Researcher: The target is Bgt-20383, from Blumeria graminis: MKIGLSSLTILSSLFLPALGLVGYYCGSDTITSDMTDNAIGESMRVAREKPDGYLQNLPINAQIEFQIQFNSRQEPGNTFWVTHNKRGDLRSVYYISQGHKSDCPNKSLEIYSQGSFFE

The starting nanobody is: QVQLQESGGGLVQAGGSLRLSCAASGNTDSINTMGWYRQAPGKEREFVAGITWSGSTNYADSVKGRFTISRDNAKNTVYLQMNSLKPEDTAVYYCAVIKNIGVLGPGAYDYWGQGTQVTVSS

How does it sit?

Modeller: Every structure and outcome here is a prediction, not an experimental result. Numbering is sequential along each chain, with no antibody scheme.

In the binder's CDR2, Thr52, Ser54 and Ser56 hydrogen-bond to target Glu65, while Trp53 rests against target Trp81. In CDR3, Ile101 nestles among the target's Val46, Ala47, Lys50, Tyr54, Ile64 and Phe66. Binder Gly102 and Leu104 pair backbone to backbone with the target strand at Glu65 and Gln63. The backbones of binder Lys99 and Ala108 bond to target Lys50 and Tyr54 respectively, and binder Asp110 forms a salt bridge with Lys50. Each mutant is compared with its parent, the best binder so far.

Researcher: Should T52Y/V103I go into affinity maturation?

Modeller: No, it seems to undermine predicted binding severely. In the parent, Thr52 bonds to target Glu65, and Val103 grazes target Tyr54, Leu58 and Gln63. The mutant has no reliable placement. Tyrosine may crowd Glu65, but the mutations cannot be judged separately.

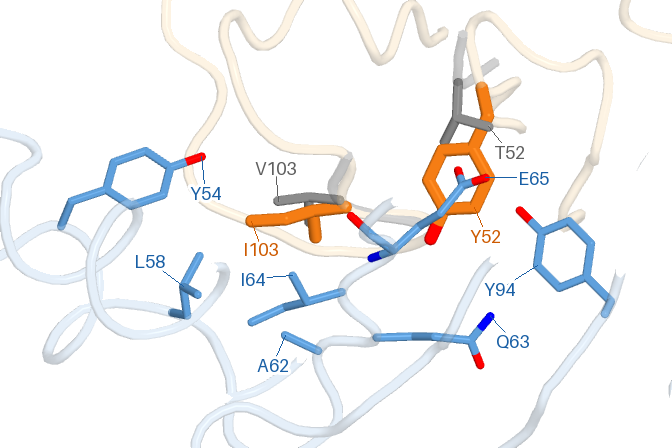
T52Y/V103I, with old side chains gray, new ones orange, and target residues including Tyr54, Gln63 and Glu65 blue. Each close-up shows one of several predicted models, with close polar atoms joined by dashes; the text follows the consensus of the predictions, so the two can differ.

Researcher: Give a verdict on D110A: tighter, looser, or the same?

Modeller: Much looser, by prediction. Alanine removes the carboxylate that pairs with target Lys50, and no convincing bound arrangement emerges. That suggests the salt bridge anchors CDR3.

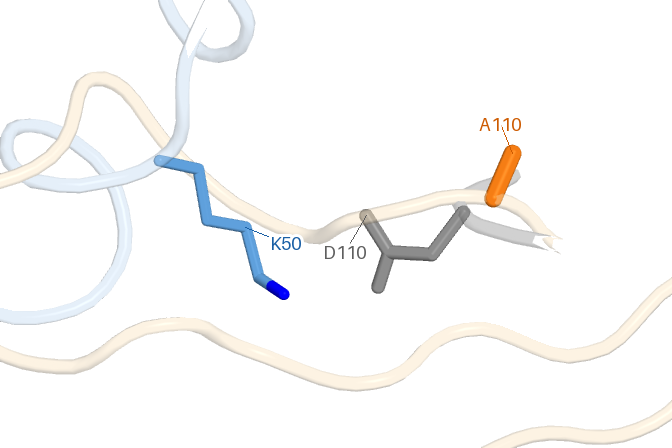
D110A laid onto the parent's pose, beside target Lys50.

Researcher: Would N58D/A108L disrupt binding?

Modeller: No, it enhances predicted binding and becomes the parent. Binder Leu108 keeps alanine's backbone bond and packing with target Tyr54, and also reaches Asn57. The larger side chain plausibly covers that helix better. Binder position 58 makes no lasting contact either way, though its contribution cannot be excluded.

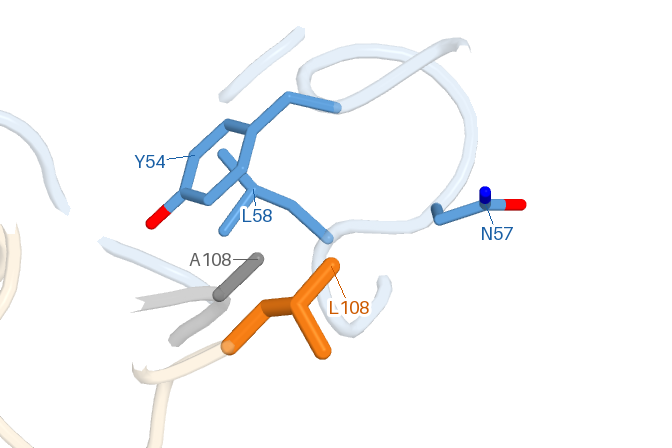
A108L with target Tyr54, Asn57 and Leu58.

Researcher: Claim: I98N/I101V binds better than the parent. Agree or disagree?

Modeller: Disagree; it is predicted to be about equal, so the parent stays. Binder Ile98 only brushes target Lys50 and Tyr54, whereas Asn98 hydrogen-bonds to both. Binder Val101 occupies the same hydrophobic patch as isoleucine, touching target Ala47 instead of Val46. Both mutations may be neutral, or they may cancel.

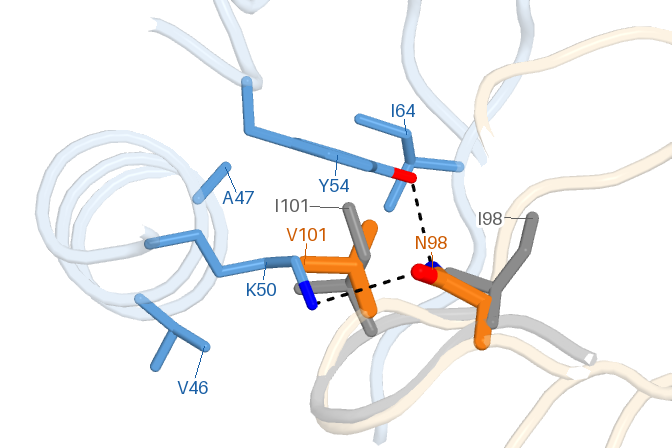
I98N/I101V with target Val46, Ala47, Lys50, Tyr54 and Ile64.

Researcher: Should G107N/D110Q be carried forward?

Modeller: No, modelled binding falls sharply. Binder Gln110 still hydrogen-bonds to target Lys50 and lies against it, but the charge pairing is gone. Binder Asn107 loses glycine's faint contact with target Pro59. Packing also disappears between binder Ile101 and target Tyr54, and between binder Leu104 and target Gln63. The missing charge is a likely cause, given D110A, though replacing glycine could also strain the loop.

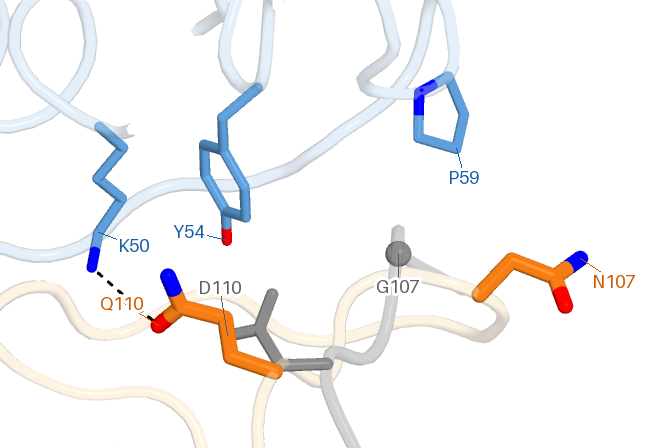
G107N/D110Q with target Lys50, Tyr54 and Pro59.

Researcher: Is G102R/D110I tighter, looser, or the same?

Modeller: Far looser in the prediction, with no dependable pose. Isoleucine cannot replace the salt bridge to target Lys50, and arginine adds bulk where binder Gly102 meets the backbone of target Glu65. Losing the aspartate might be enough alone, so this says little about arginine.

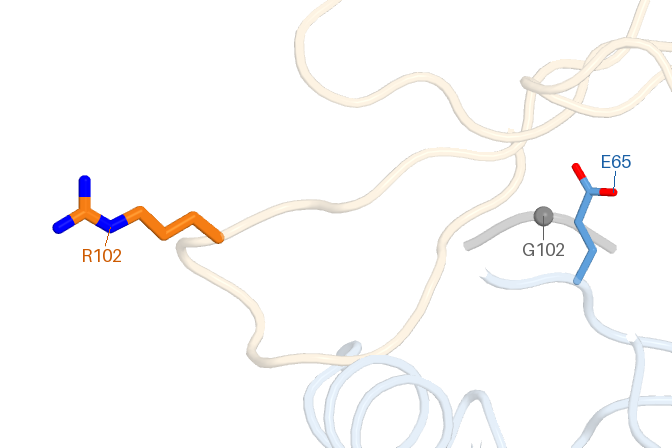
G102R laid onto the parent's pose, beside target Glu65.

Researcher: Would K99Q disrupt binding?

Modeller: Yes, computed binding weakens. Binder position 99 bonds to target Lys50 through its backbone with either side chain, so the contacts do not explain the loss.

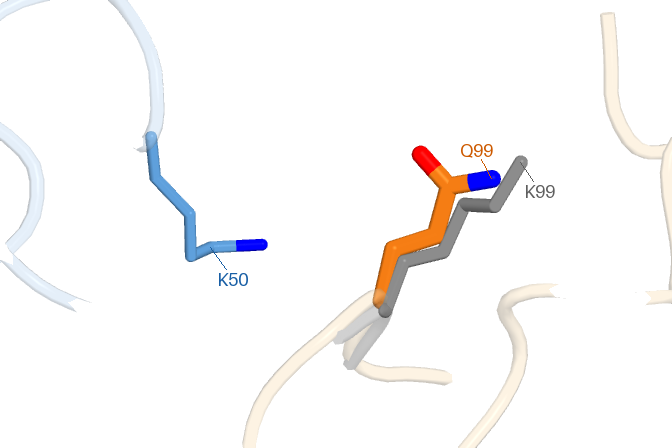
K99Q beside target Lys50.

Researcher: Claim: K99D/P106I improves on the parent. Agree?

Modeller: Disagree; it is expected to bind far worse. Binder Asp99 retains the backbone bond to target Lys50, and Ile106, like proline, just skims target Pro59. These contacts offer no explanation, though a change in charge or loop shape might.

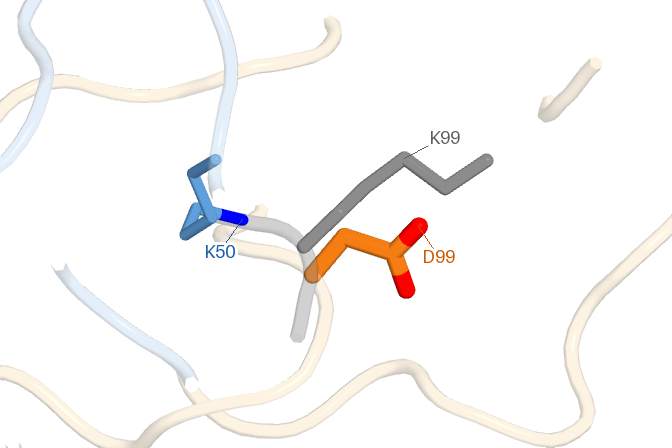
K99D beside target Lys50.

Researcher: Should T52S/I101E go into the maturation round?

Modeller: No, it greatly undermines predicted binding, and the mutant cannot be placed with confidence. Binder Ile101 lies against target Val46, Lys50, Tyr54 and Ile64, a largely nonpolar setting where burying a carboxylate is probably costly despite the lysine. Binder Ser52 keeps a hydroxyl but drops threonine's methyl group near target Glu65, which may also matter.

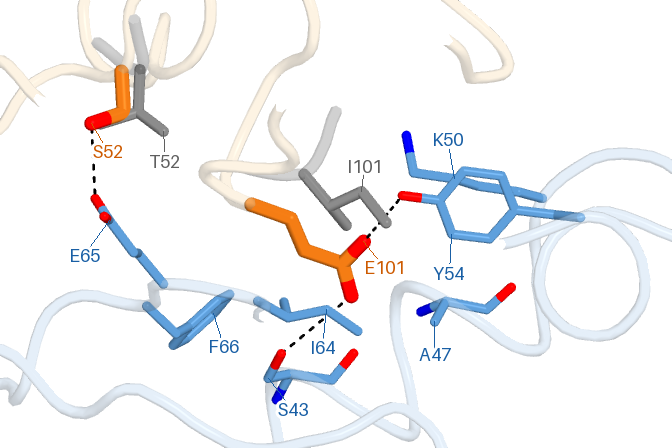
T52S/I101E with target residues including Lys50, Tyr54, Ile64 and Glu65.

Researcher: What is the verdict on G102V/L104K?

Modeller: Much looser, as modelled, with no trustworthy pose. In the parent, both positions pair with the target strand, and Leu104 also leans on target Gln63. Branched valine may obstruct the approach to target Glu65, or lysine may replace leucine's packing poorly.

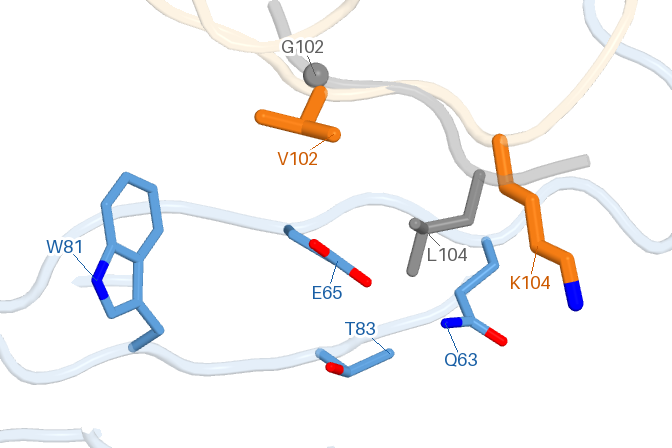
G102V/L104K with target Gln63, Glu65, Trp81 and Thr83.

Researcher: Would P106I alone disrupt binding?

Modeller: No, predicted binding looks undisturbed, and the parent stays. Either residue makes only glancing contact with target Pro59. This points to K99D as the main liability in K99D/P106I.

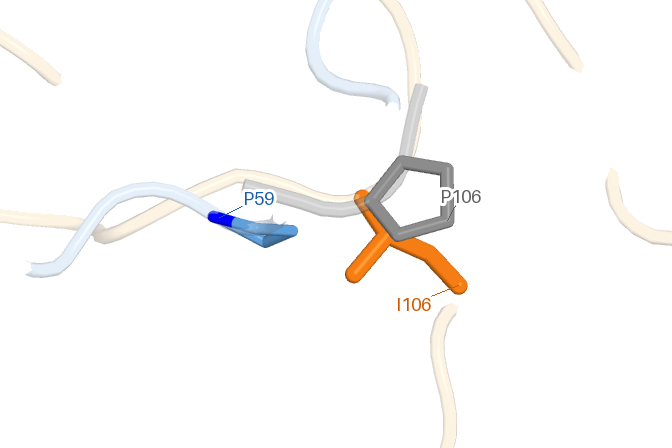
P106I beside target Pro59.

Researcher: Claim: G102P/D110S is a better binder. Agree or disagree?

Modeller: Disagree; computed binding is far worse, and the placement is uncertain. Proline lacks a backbone NH and restricts the chain, which could spoil the pairing of binder position 102 with target Glu65. Serine meanwhile removes the charge facing target Lys50. Either could be responsible.

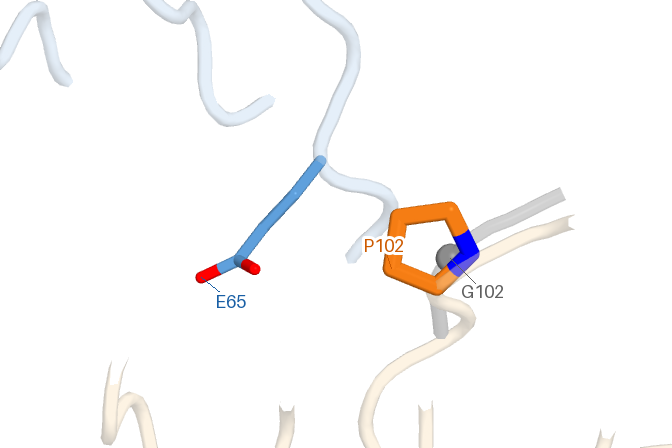
G102P beside target Glu65.

Researcher: Should I101L be carried forward?

Modeller: Yes, it boosts predicted binding and becomes the parent. Binder Leu101 keeps contact with target Lys50, Tyr54 and Ile64, and trades Val46 for Ala47. Leucine is the same size as isoleucine but branches farther from the backbone, so the gain probably comes from shape. It comes despite lost hydrogen bonds from binder Ser54 to target Tyr94 and from binder Ser56 to target Lys101.

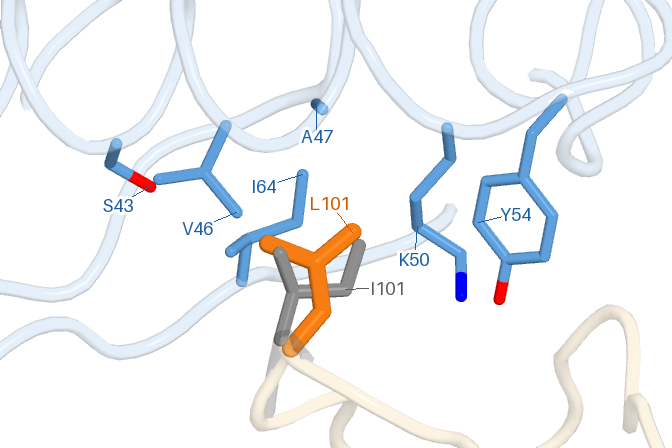
I101L with target residues including Val46, Ala47, Tyr54 and Ile64.

Researcher: Give a verdict on T52H/G102H: tighter, looser, or the same?

Modeller: Far looser, by prediction, and no credible pose remains. Binder Thr52 and Gly102 both engage target Glu65 in the parent. Imidazole rings may not fit so close to that strand, though neither mutation is isolated.

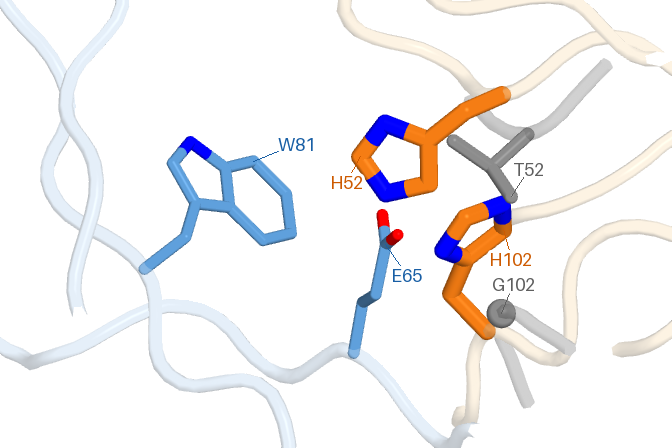
T52H/G102H with target Glu65 and Trp81.

Researcher: Would N100D disrupt binding?

Modeller: No, modelled binding is about unchanged, so the parent is kept. Binder Asn100 lightly touches target Val46, and aspartate also brushes Lys50 without forming a salt bridge. A nearby opposite charge apparently is not enough to help.

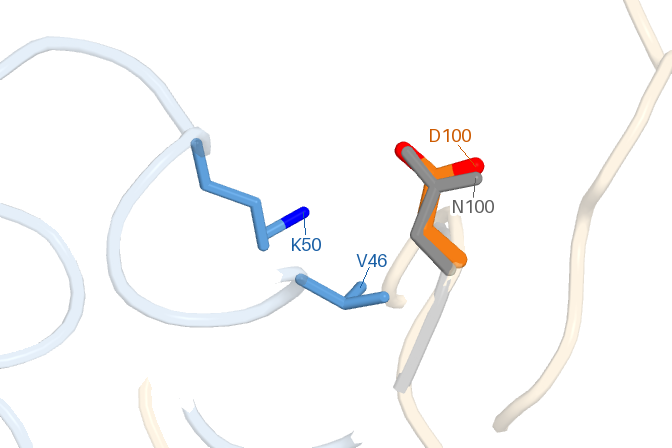
N100D with target Val46 and Lys50.

Researcher: Claim: L101P beats the parent. Agree?

Modeller: Disagree; it is predicted to bind worse. Proline keeps contact with target Ala47 and Ile64, but leaves Lys50 and Tyr54 for Ser43, Val46 and Phe66. Binder Asn32 and the Ser54 backbone gain bonds to target Glu65, and binder Trp53 gains packing against target Trp81. However, binder Ser56 loses its bonds to target Glu65 and Tyr94, and binder Leu108 its backbone bond to target Tyr54. The rigid ring seems to rearrange the interface at the expense of the hold on Tyr54.

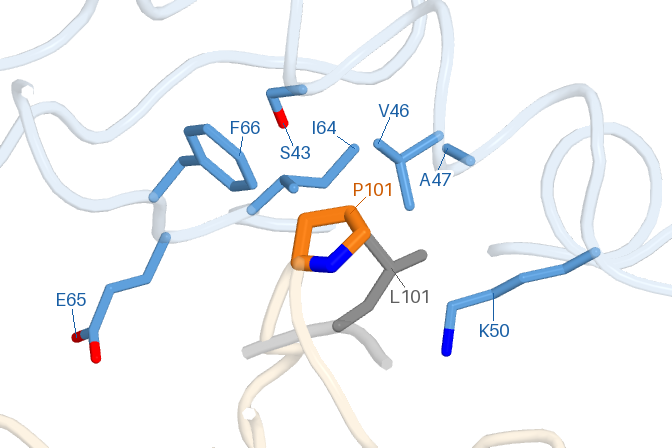
L101P with target residues including Ser43, Val46, Ala47, Ile64 and Phe66.

Researcher: Should L108I go into affinity maturation?

Modeller: No, it lowers expected affinity. Like leucine, binder Ile108 contacts target Tyr54 and Asn57 and keeps the backbone bond. Binder Ser54 and Ser56 even regain their bonds to target Tyr94 and Lys101. The contacts leave the loss unexplained, though branching nearer the backbone may fit less well.

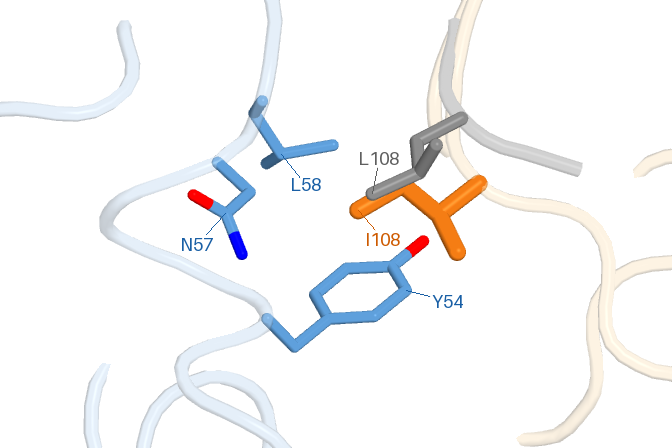
L108I with target Tyr54, Asn57 and Leu58.

Researcher: Is K99R/L108R tighter, looser, or the same?

Modeller: Looser, as computed. Binder Arg99 keeps the backbone bond to target Lys50. Binder Arg108 keeps leucine's contacts and adds hydrogen bonds to the backbones of target Asp52 and Gly53. These may not repay the cost of desolvating and immobilizing arginine, but K99R could also be responsible.

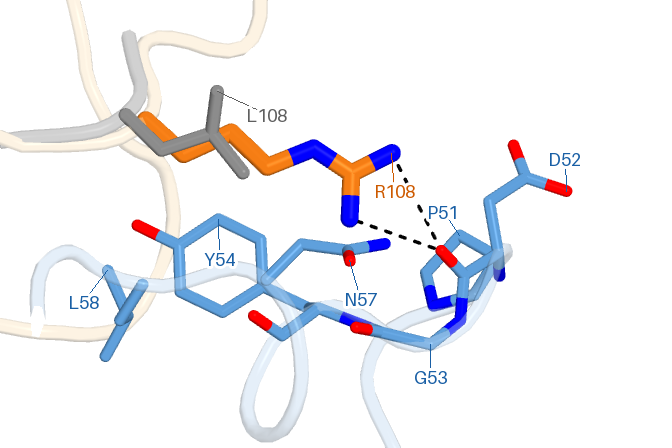
L108R with target residues including Asp52, Gly53, Tyr54 and Asn57.

Researcher: Which design is best overall?

Modeller: N58D/I101L/A108L, which is predicted to bind far better than the start, with moderate confidence in its interface. Its sequence is: QVQLQESGGGLVQAGGSLRLSCAASGNTDSINTMGWYRQAPGKEREFVAGITWSGSTDYADSVKGRFTISRDNAKNTVYLQMNSLKPEDTAVYYCAVIKNLGVLGPGLYDYWGQGTQVTVSS

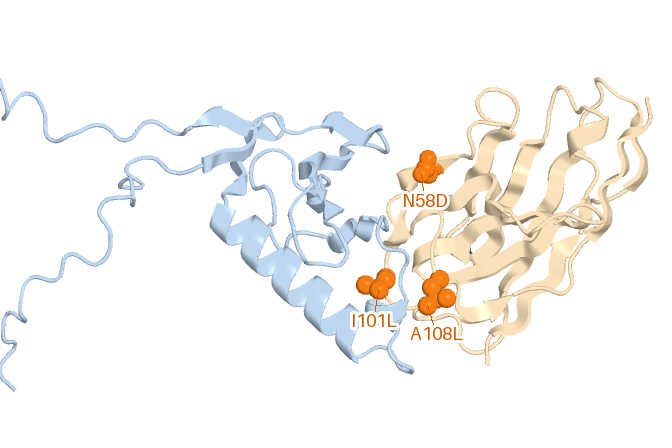
The final complex, with the target pale blue, the binder pale orange, and the N58D/I101L/A108L side chains as orange spheres.

Researcher: What does this target want from a binder?

Modeller: The predictions favor a CDR3 that combines hydrophobic fit, strand pairing and a salt bridge. Leucine is preferred at binder position 101, against target Ala47, Lys50, Tyr54 and Ile64, and at 108, against target Tyr54 and Asn57. Even isoleucine does less well at both. Binder Asp110 supplies the negative charge for target Lys50, and Lys99 is favored over glutamine or aspartate, although its contact is through the backbone.

They also favor keeping binder Gly102 and Leu104 along the target strand, and the small hydroxyl residues Thr52, Ser54 and Ser56 around target Glu65. That advice is less certain, since it rests on contacts and, for positions 52, 102 and 104, on paired mutations. Binder positions 100 and 106 appear more tolerant.

The predictions argue against removing the charge at binder position 110, against proline at 101, and probably against glutamate at 101 or bulk at 52 and 102. Extra hydrogen bonds alone do not reliably improve predicted binding.